The target is a SmpA/OmlA domain-containing lipoprotein from Rhodocyclales.

Target sequence: MIVVAMFALTACASHGTRFDMADVEAMQPGVTTYDEAVQKLGKPKAQNFAADGSKTVTWIYATALGARGTKIAFDKDGKMVRIMSKVE

Starting minibinder: SPPYFGPDFHFGMLRIVLKQIRKAASGKFKKRIEKLEKRLKKVGKKPKRKAKVAKAFSKFMKKNGGKFPSEELMEEFVEEMMEAVDEAEKLN

All structures and binding effects described here were computed, and none was measured.

## Step 1: Positions 9, 24 and 66

The binder substitutions Phe9→Leu/Ala24→Val/Gly66→Trp left predicted binding about the same. On helix 1, Phe9 had covered a patch of target strands formed by Thr58, Gly69, Thr70, Lys71, Ser85 and Val87, whereas leucine rested against the target's Ile60 instead. Val24 met the target's Leu9 and Ala64, and the loop residue Trp66 lay against its Ala67, Val87 and Glu88. Gains and losses may have cancelled out. The starting sequence remained the working design.

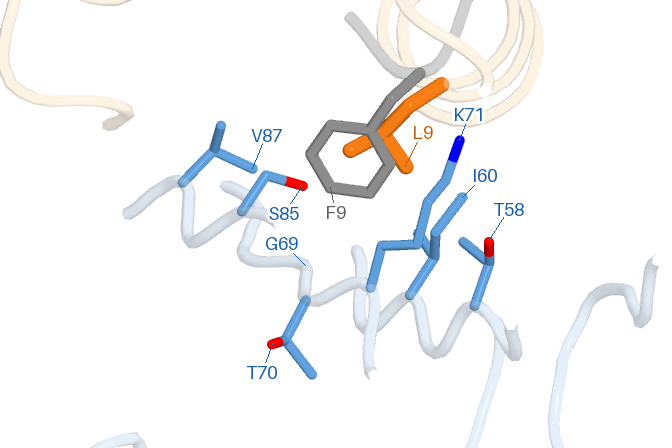
Phe9→Leu near the target's Thr58, Ile60, Lys71 and Val87, with the old side chain in gray, the new one in orange and target residues in blue. Only one of the repeated predictions is pictured each time, with dashes for its possible hydrogen bonds; only those that persist from model to model count as bonds in the text.

## Step 2: Positions 6 and 16

With Gly6→Asp/Ile16→Val, predicted binding was much stronger. Gly6, in the binder's opening loop, had no steady partner, but aspartate formed a salt bridge with the target's Lys71. Nearby, the binder's Tyr4 gained backbone hydrogen bonds to the target's Met84 and Ser85. On helix 1, the smaller Val16 kept isoleucine's contacts with the target's His15 and Ile60. The charge pair seems the likelier cause, though neither substitution was tested alone. Both entered the working design.

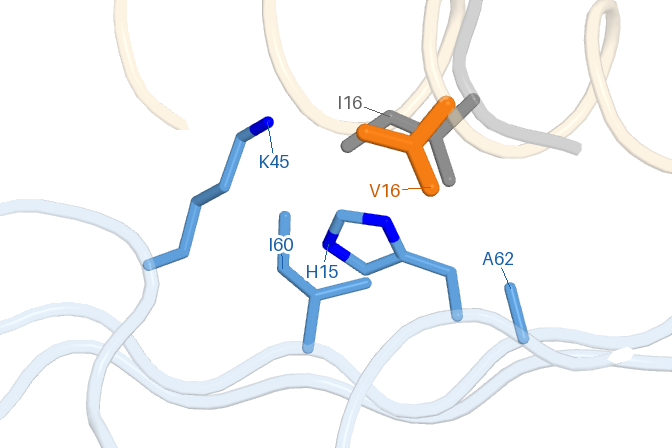
Ile16→Val beside the target's His15, Lys45, Ile60 and Ala62.

## Step 3: Positions 4, 6 and 9

Tyr4→Phe/Asp6→Asn/Phe9→Gln sent computed binding sharply down. The binder adopted a different pose, in which none of these positions held a lasting contact. Asparagine lacks the charge that had paired with the target's Lys71, and glutamine lacks the flat ring that had covered its strands, so this end of the binder probably lost its anchoring.

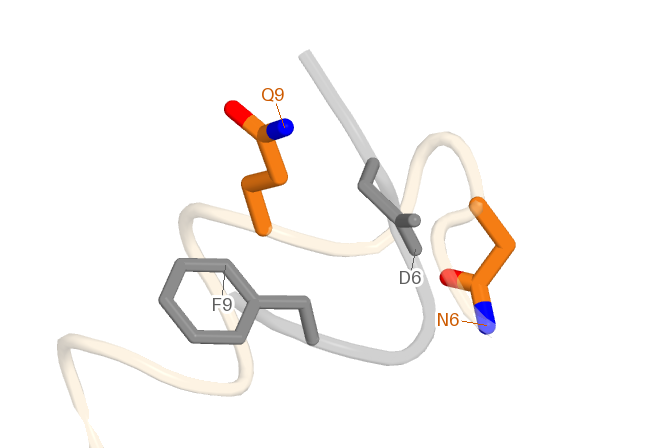
Phe9→Gln and Asp6→Asn, with the two binders superimposed.

## Step 4: Positions 10 and 65

His10→Leu/Gly65→Arg was predicted to weaken binding greatly, and the variant could not be placed reliably on the target. His10 on helix 1 had only grazed the target's Val87, as had the loop residue Gly65 its Glu88. Such faint contacts do not explain the loss, though the loop may need glycine's flexibility.

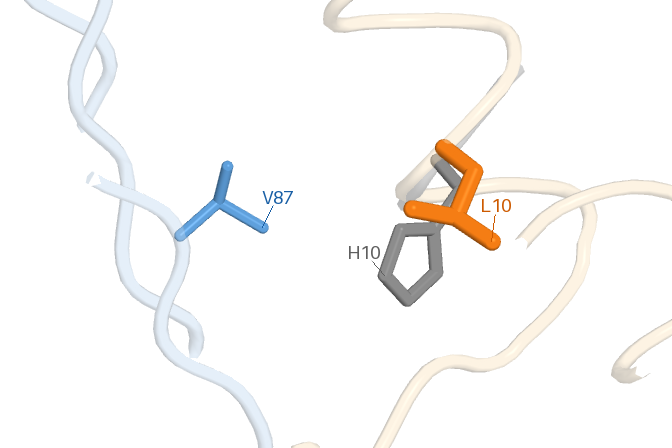
His10→Leu next to the target's Val87.

## Step 5: Positions 9 and 13

The helix 1 pair Phe9→Asp/Met13→Leu underperformed badly in silico. Asp9 made a salt bridge with the target's Lys71 but gave up the rest of the ring's footprint. Leu13 still touched the target's Ile60, Ala67 and Val87, without methionine's reach to Arg68 and Gly69. An extra charge pair apparently could not replace close packing across these strands.

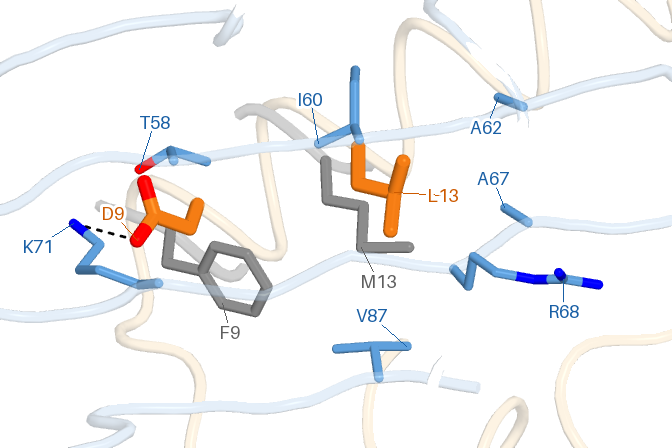
Phe9→Asp/Met13→Leu among the target's Thr58, Ile60, Ala67, Arg68, Lys71 and Val87.

## Step 6: Positions 10 and 61

Predicted binding was far weaker after His10→Arg/Met61→Ile. Met61, on helix 3, had leaned on the target's Val87. The shorter, branched isoleucine lost that contact, while Arg10 met the valine more fully than histidine had. The binder shifted, and its Tyr4 lost the hydrogen bond to the target's Ser85. Repacking around the valine may have pulled the opening loop out of place.

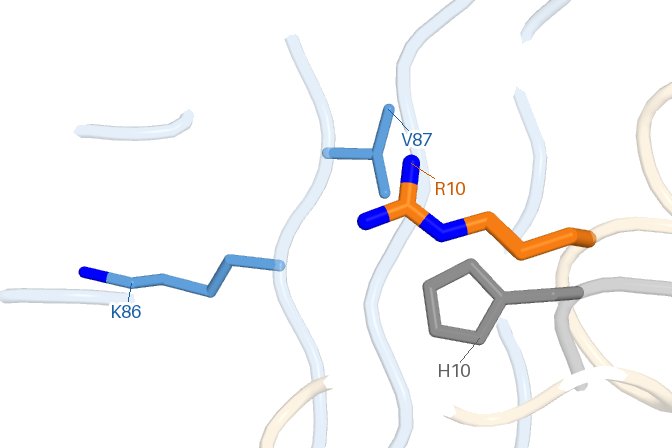
His10→Arg beside the target's Lys86 and Val87.

## Step 7: Positions 10, 24 and 68

His10→Gln/Ala24→Asp/Phe68→Tyr was expected to hurt severely, and no dependable pose emerged. The binder's loop residue Phe68 had nestled against the target's Leu65 and Gly66, while His10 and Ala24 only brushed the target's Val87 and Ala64, respectively. A new hydroxyl or charge may be costly near this nonpolar stretch, but the effects could not be separated.

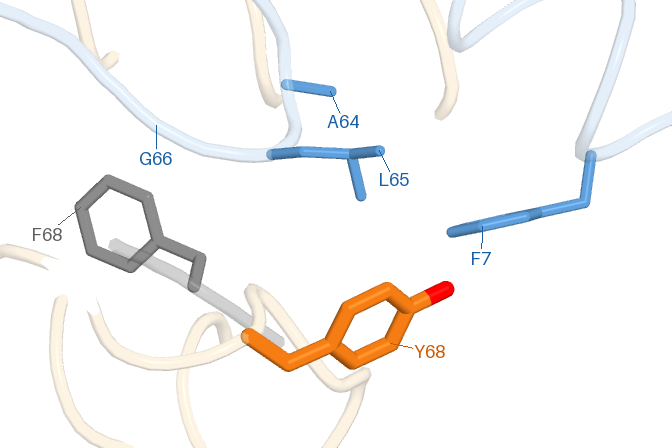
Phe68→Tyr, overlaid on the earlier pose, with the target's Phe7, Ala64, Leu65 and Gly66.

## Step 8: Positions 20 and 68

Computed binding fell steeply with Gln20→Ser/Phe68→Asp, leaving the binder's placement uncertain. Gln20 had stretched from helix 1 to the target's His15, Ala62 and Thr63, a span serine is probably too short to cover. Aspartate, small and charged, also seems a poor replacement for a ring lying against the target's Leu65.

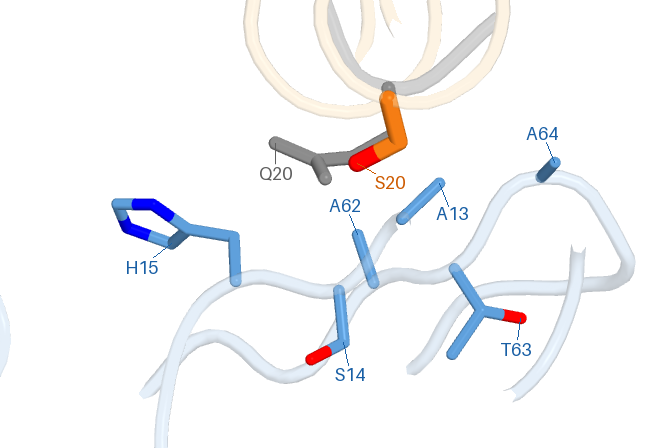
Gln20→Ser near the target's Ser14, His15, Ala62 and Thr63.

## Step 9: Positions 61 and 74

Met61→Leu/Met74→Leu made predicted binding much weaker. Leu61 only skimmed the target's Val87, where methionine had packed, and Leu74 on helix 4 moved from the target's Ala64 to its Ala62 and Ala67. As the pose shifted, the binder's opening loop lost contacts too. Together with step 6, this suggests that position 61 suits a long, unbranched side chain, although it was never changed alone.

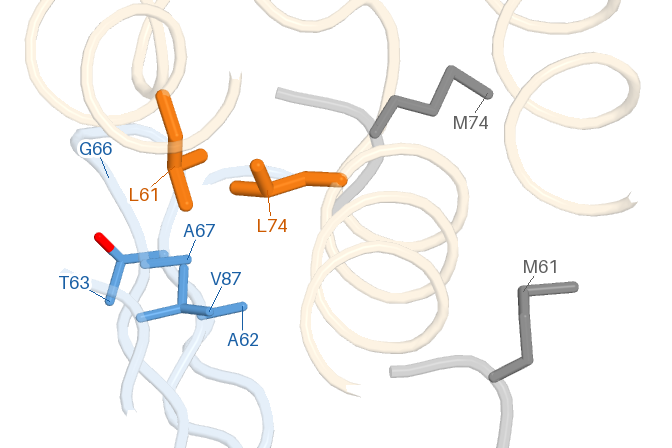
Met61→Leu/Met74→Leu, with the binders superimposed, near the target's Ala62, Ala67 and Val87.

## Step 10: Positions 9 and 13

Phe9→Met/Met13→Asn was predicted to weaken binding drastically. Both original side chains had spread over the target's strands, but the variant sat in a different pose, with neither replacement steadily engaged. Removing the ring while placing a short polar amide near the target's Ile60 and Val87 probably dismantled the center of the interface.

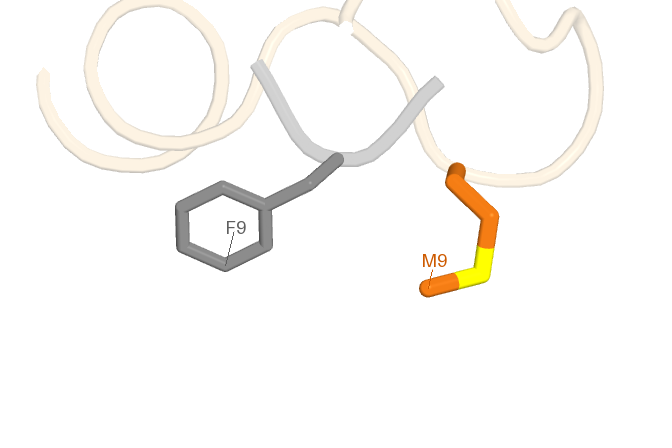
Phe9→Met, shown in an overlay of the two binders.

## Step 11: Positions 9, 12 and 20

Phe9→His/Gly12→Glu/Gln20→Glu, all on helix 1, outperformed the working design in silico. His9 kept a flat ring on most of the same patch and added hydrogen bonds to the target's Ser85 and the backbone of its Trp59 and Thr70, which a phenyl ring cannot make. Where Gly12 had offered no steady contact, Glu12 lay against the target's Ile60 and formed a salt bridge with its Lys45. Glu20 kept glutamine's partners, and the binder's Tyr4 moved its backbone pairing from the target's Met84 to Lys86. The new polar contacts plausibly explain the gain, and all three substitutions were carried forward.

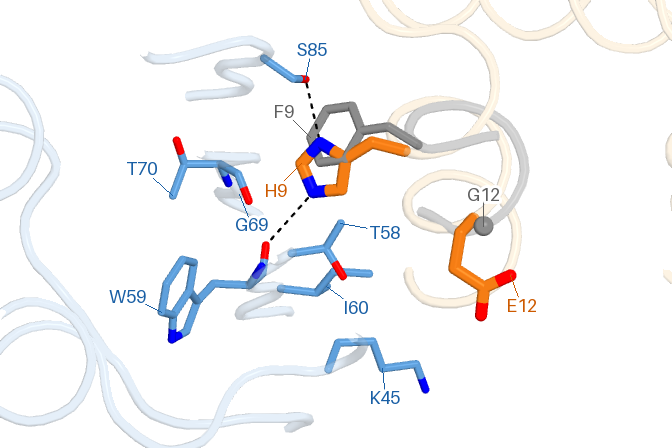
Phe9→His and Gly12→Glu with the target's Lys45, Trp59, Ile60, Thr70 and Ser85.

## Step 12: Positions 6, 12 and 26

Computed binding went down with Asp6→Asn/Glu12→Val/Ser26→Lys. The salt bridges to the target's Lys71 and Lys45 disappeared, leaving Asn6 and Val12 with only glancing contacts. Loop position 26 had little to do with the target before or after. Since asparagine nearly matches aspartate in shape, the result points toward the value of negative charge opposite these lysines.

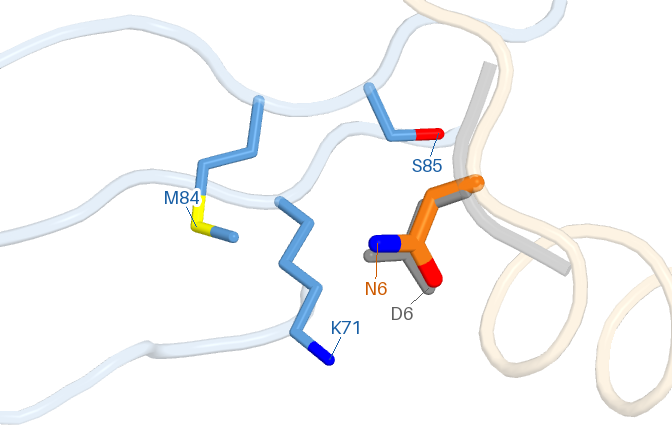
Asp6→Asn beside the target's Lys71, Met84 and Ser85.

## Step 13: Positions 12, 20 and 71

Glu12→Arg/Glu20→Asp/Glu71→Asp was expected to hurt a great deal, and gave no trustworthy bound arrangement. Arginine would face the target's Lys45 with a like charge. The shorter aspartates may also have fallen short of their partners: Glu20 had reached the target's His15, Ala62 and Thr63, while Glu71 on helix 4 had touched the target's Val4 and hydrogen-bonded to its Met1 backbone.

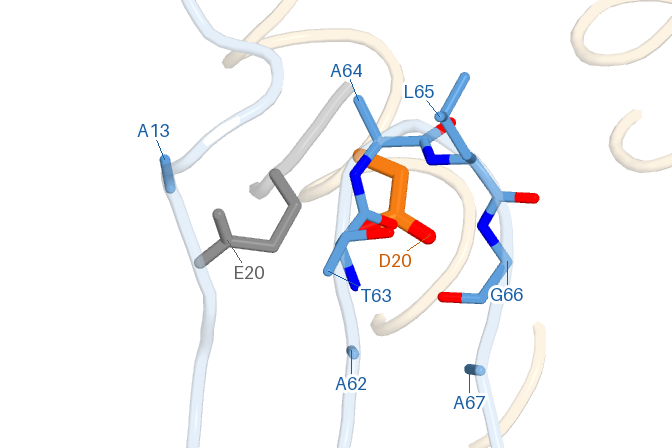
Glu20→Asp, overlaid on the earlier pose, near the target's Ala13, Ala62, Thr63 and Ala64.

## Step 14: Positions 21 and 74

Predicted binding was essentially unchanged by Ile21→Met/Met74→Ile. Met21, on helix 1, settled against the target's Ala64, which isoleucine had scarcely reached, and Ile74 preserved methionine's contact with the target's Phe7. These positions seem to tolerate a hydrophobic exchange, but the extra packing brought no clear benefit, and the working design stayed as it was.

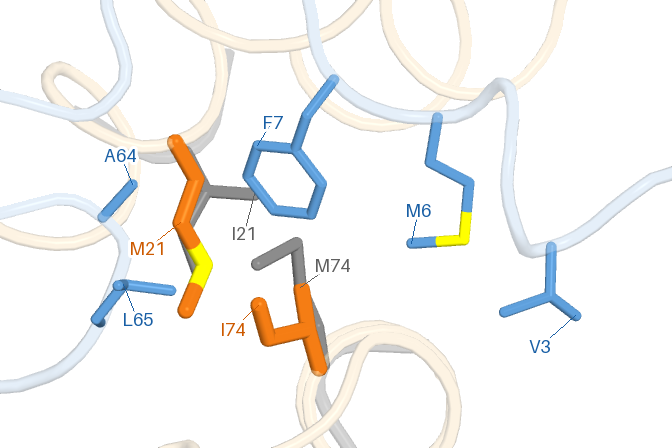
Ile21→Met/Met74→Ile with the target's Met6, Phe7, Ala64 and Leu65.

## Step 15: Positions 6, 57 and 68

Asp6→Glu/Phe57→Ile/Phe68→Trp underperformed by a wide margin in silico. The binder docked differently, without the salt bridge to the target's Lys71 or the contact that Phe57, on helix 3, had made with the target's Val87. Trp68 merely brushed the target's Ala64 and lost the backbone hydrogen bond to its Leu65. Each substitution preserved charge or hydrophobicity, so size and shape probably matter at one or more of these sites.

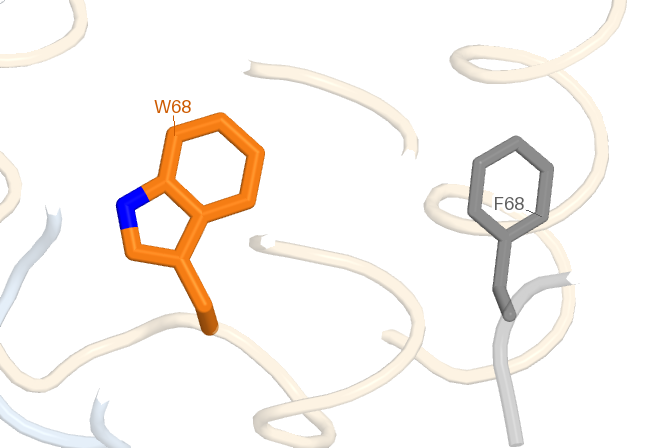
Phe68→Trp, with the two binders superimposed.

## Step 16: Positions 4, 9 and 74

With Tyr4→Asp/His9→Phe/Met74→Ala, computed binding held roughly level. Asp4 let go of the target's Ile83, Ser85 and Lys86, and Ala74 no longer reached its Phe7. Phe9 lost histidine's hydrogen bonds but extended over the target's Lys86 and Val87, perhaps compensating. Either ring therefore seems workable, which hints that the glutamates contributed to the gain in step 11. These substitutions were not kept.

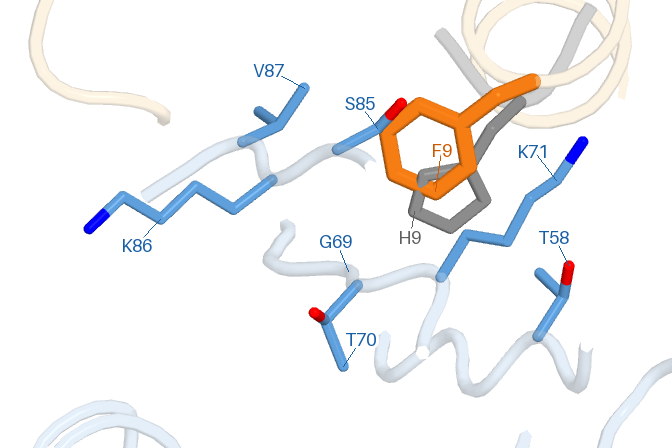
His9→Phe against the target's Thr58, Gly69, Thr70, Lys71, Ser85, Lys86 and Val87.

## Step 17: Positions 20, 24 and 26

Glu20→Arg/Ala24→Lys/Ser26→Lys left predicted binding far weaker, with no well-defined pose. Glu20 had fitted beside the target's His15, Ala62 and Thr63, and little Ala24 against its Phe7, while Ser26 hardly met the target. Long, positively charged side chains may have crowded this end of helix 1 or buried charge against a nonpolar surface.

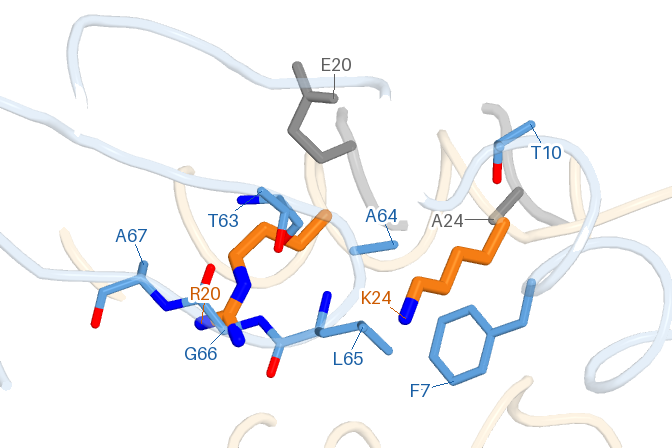
Glu20→Arg and Ala24→Lys, overlaid on the earlier pose, near the target's Phe7, Thr10, Thr63 and Ala64.

## Step 18: Positions 4, 20 and 68

Tyr4→Ser/Glu20→Trp/Phe68→Met was predicted to weaken binding severely, and the binder found no convincing position. Losing Tyr4 had been tolerated in step 16, so suspicion falls more on the other substitutions. Tryptophan may be too bulky beside the target's His15 and Thr63, and methionine may not reproduce the ring's fit against its Leu65 and Gly66.

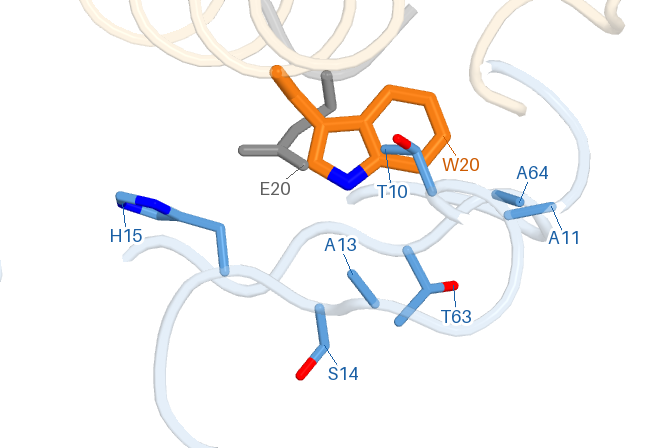
Glu20→Trp among the target's Thr10, Ser14, His15, Thr63 and Ala64.

## What this target wants

The best design was the one from step 11, carrying Gly6→Asp/Phe9→His/Gly12→Glu/Ile16→Val/Gln20→Glu. Its predicted binding was far stronger than the starting design's, and its interface was modelled with confidence.

Final sequence: SPPYFDPDHHFEMLRVVLKEIRKAASGKFKKRIEKLEKRLKKVGKKPKRKAKVAKAFSKFMKKNGGKFPSEELMEEFVEEMMEAVDEAEKLN

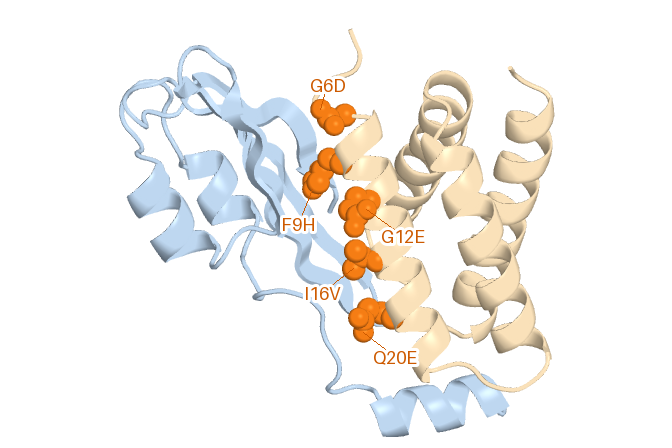
The whole final complex, with the target in pale blue, the binder in pale orange and the side chains that differ from the start as orange spheres.

The predictions favor a binder whose first helix lies closely on the target's strands, with a flat ring at position 9 (histidine or phenylalanine), methionine at 13 and a compact hydrophobic residue such as valine at 16. Beside this core, they favor Asp6 and Glu12 as acidic partners for the target's Lys71 and Lys45. Each improvement included one of these salt bridges, although substitutions always came in groups, so individual roles remain inferences.

Farther out on the binder, the favored choices are glutamate or glutamine at 20, a small nonpolar residue at 24, Phe57 and Met61 against the target's Val87, and Phe68 in a loop whose backbone pairs with the target's Leu65 and Ala67. Binder positions 4, 21 and 74 appear more forgiving. The predictions argue against removing the acids at 6 and 12, putting a polar side chain without a ring at 9, adding charge at 24, or reshaping 13, 20, 61 and 68, even with substitutions that look conservative.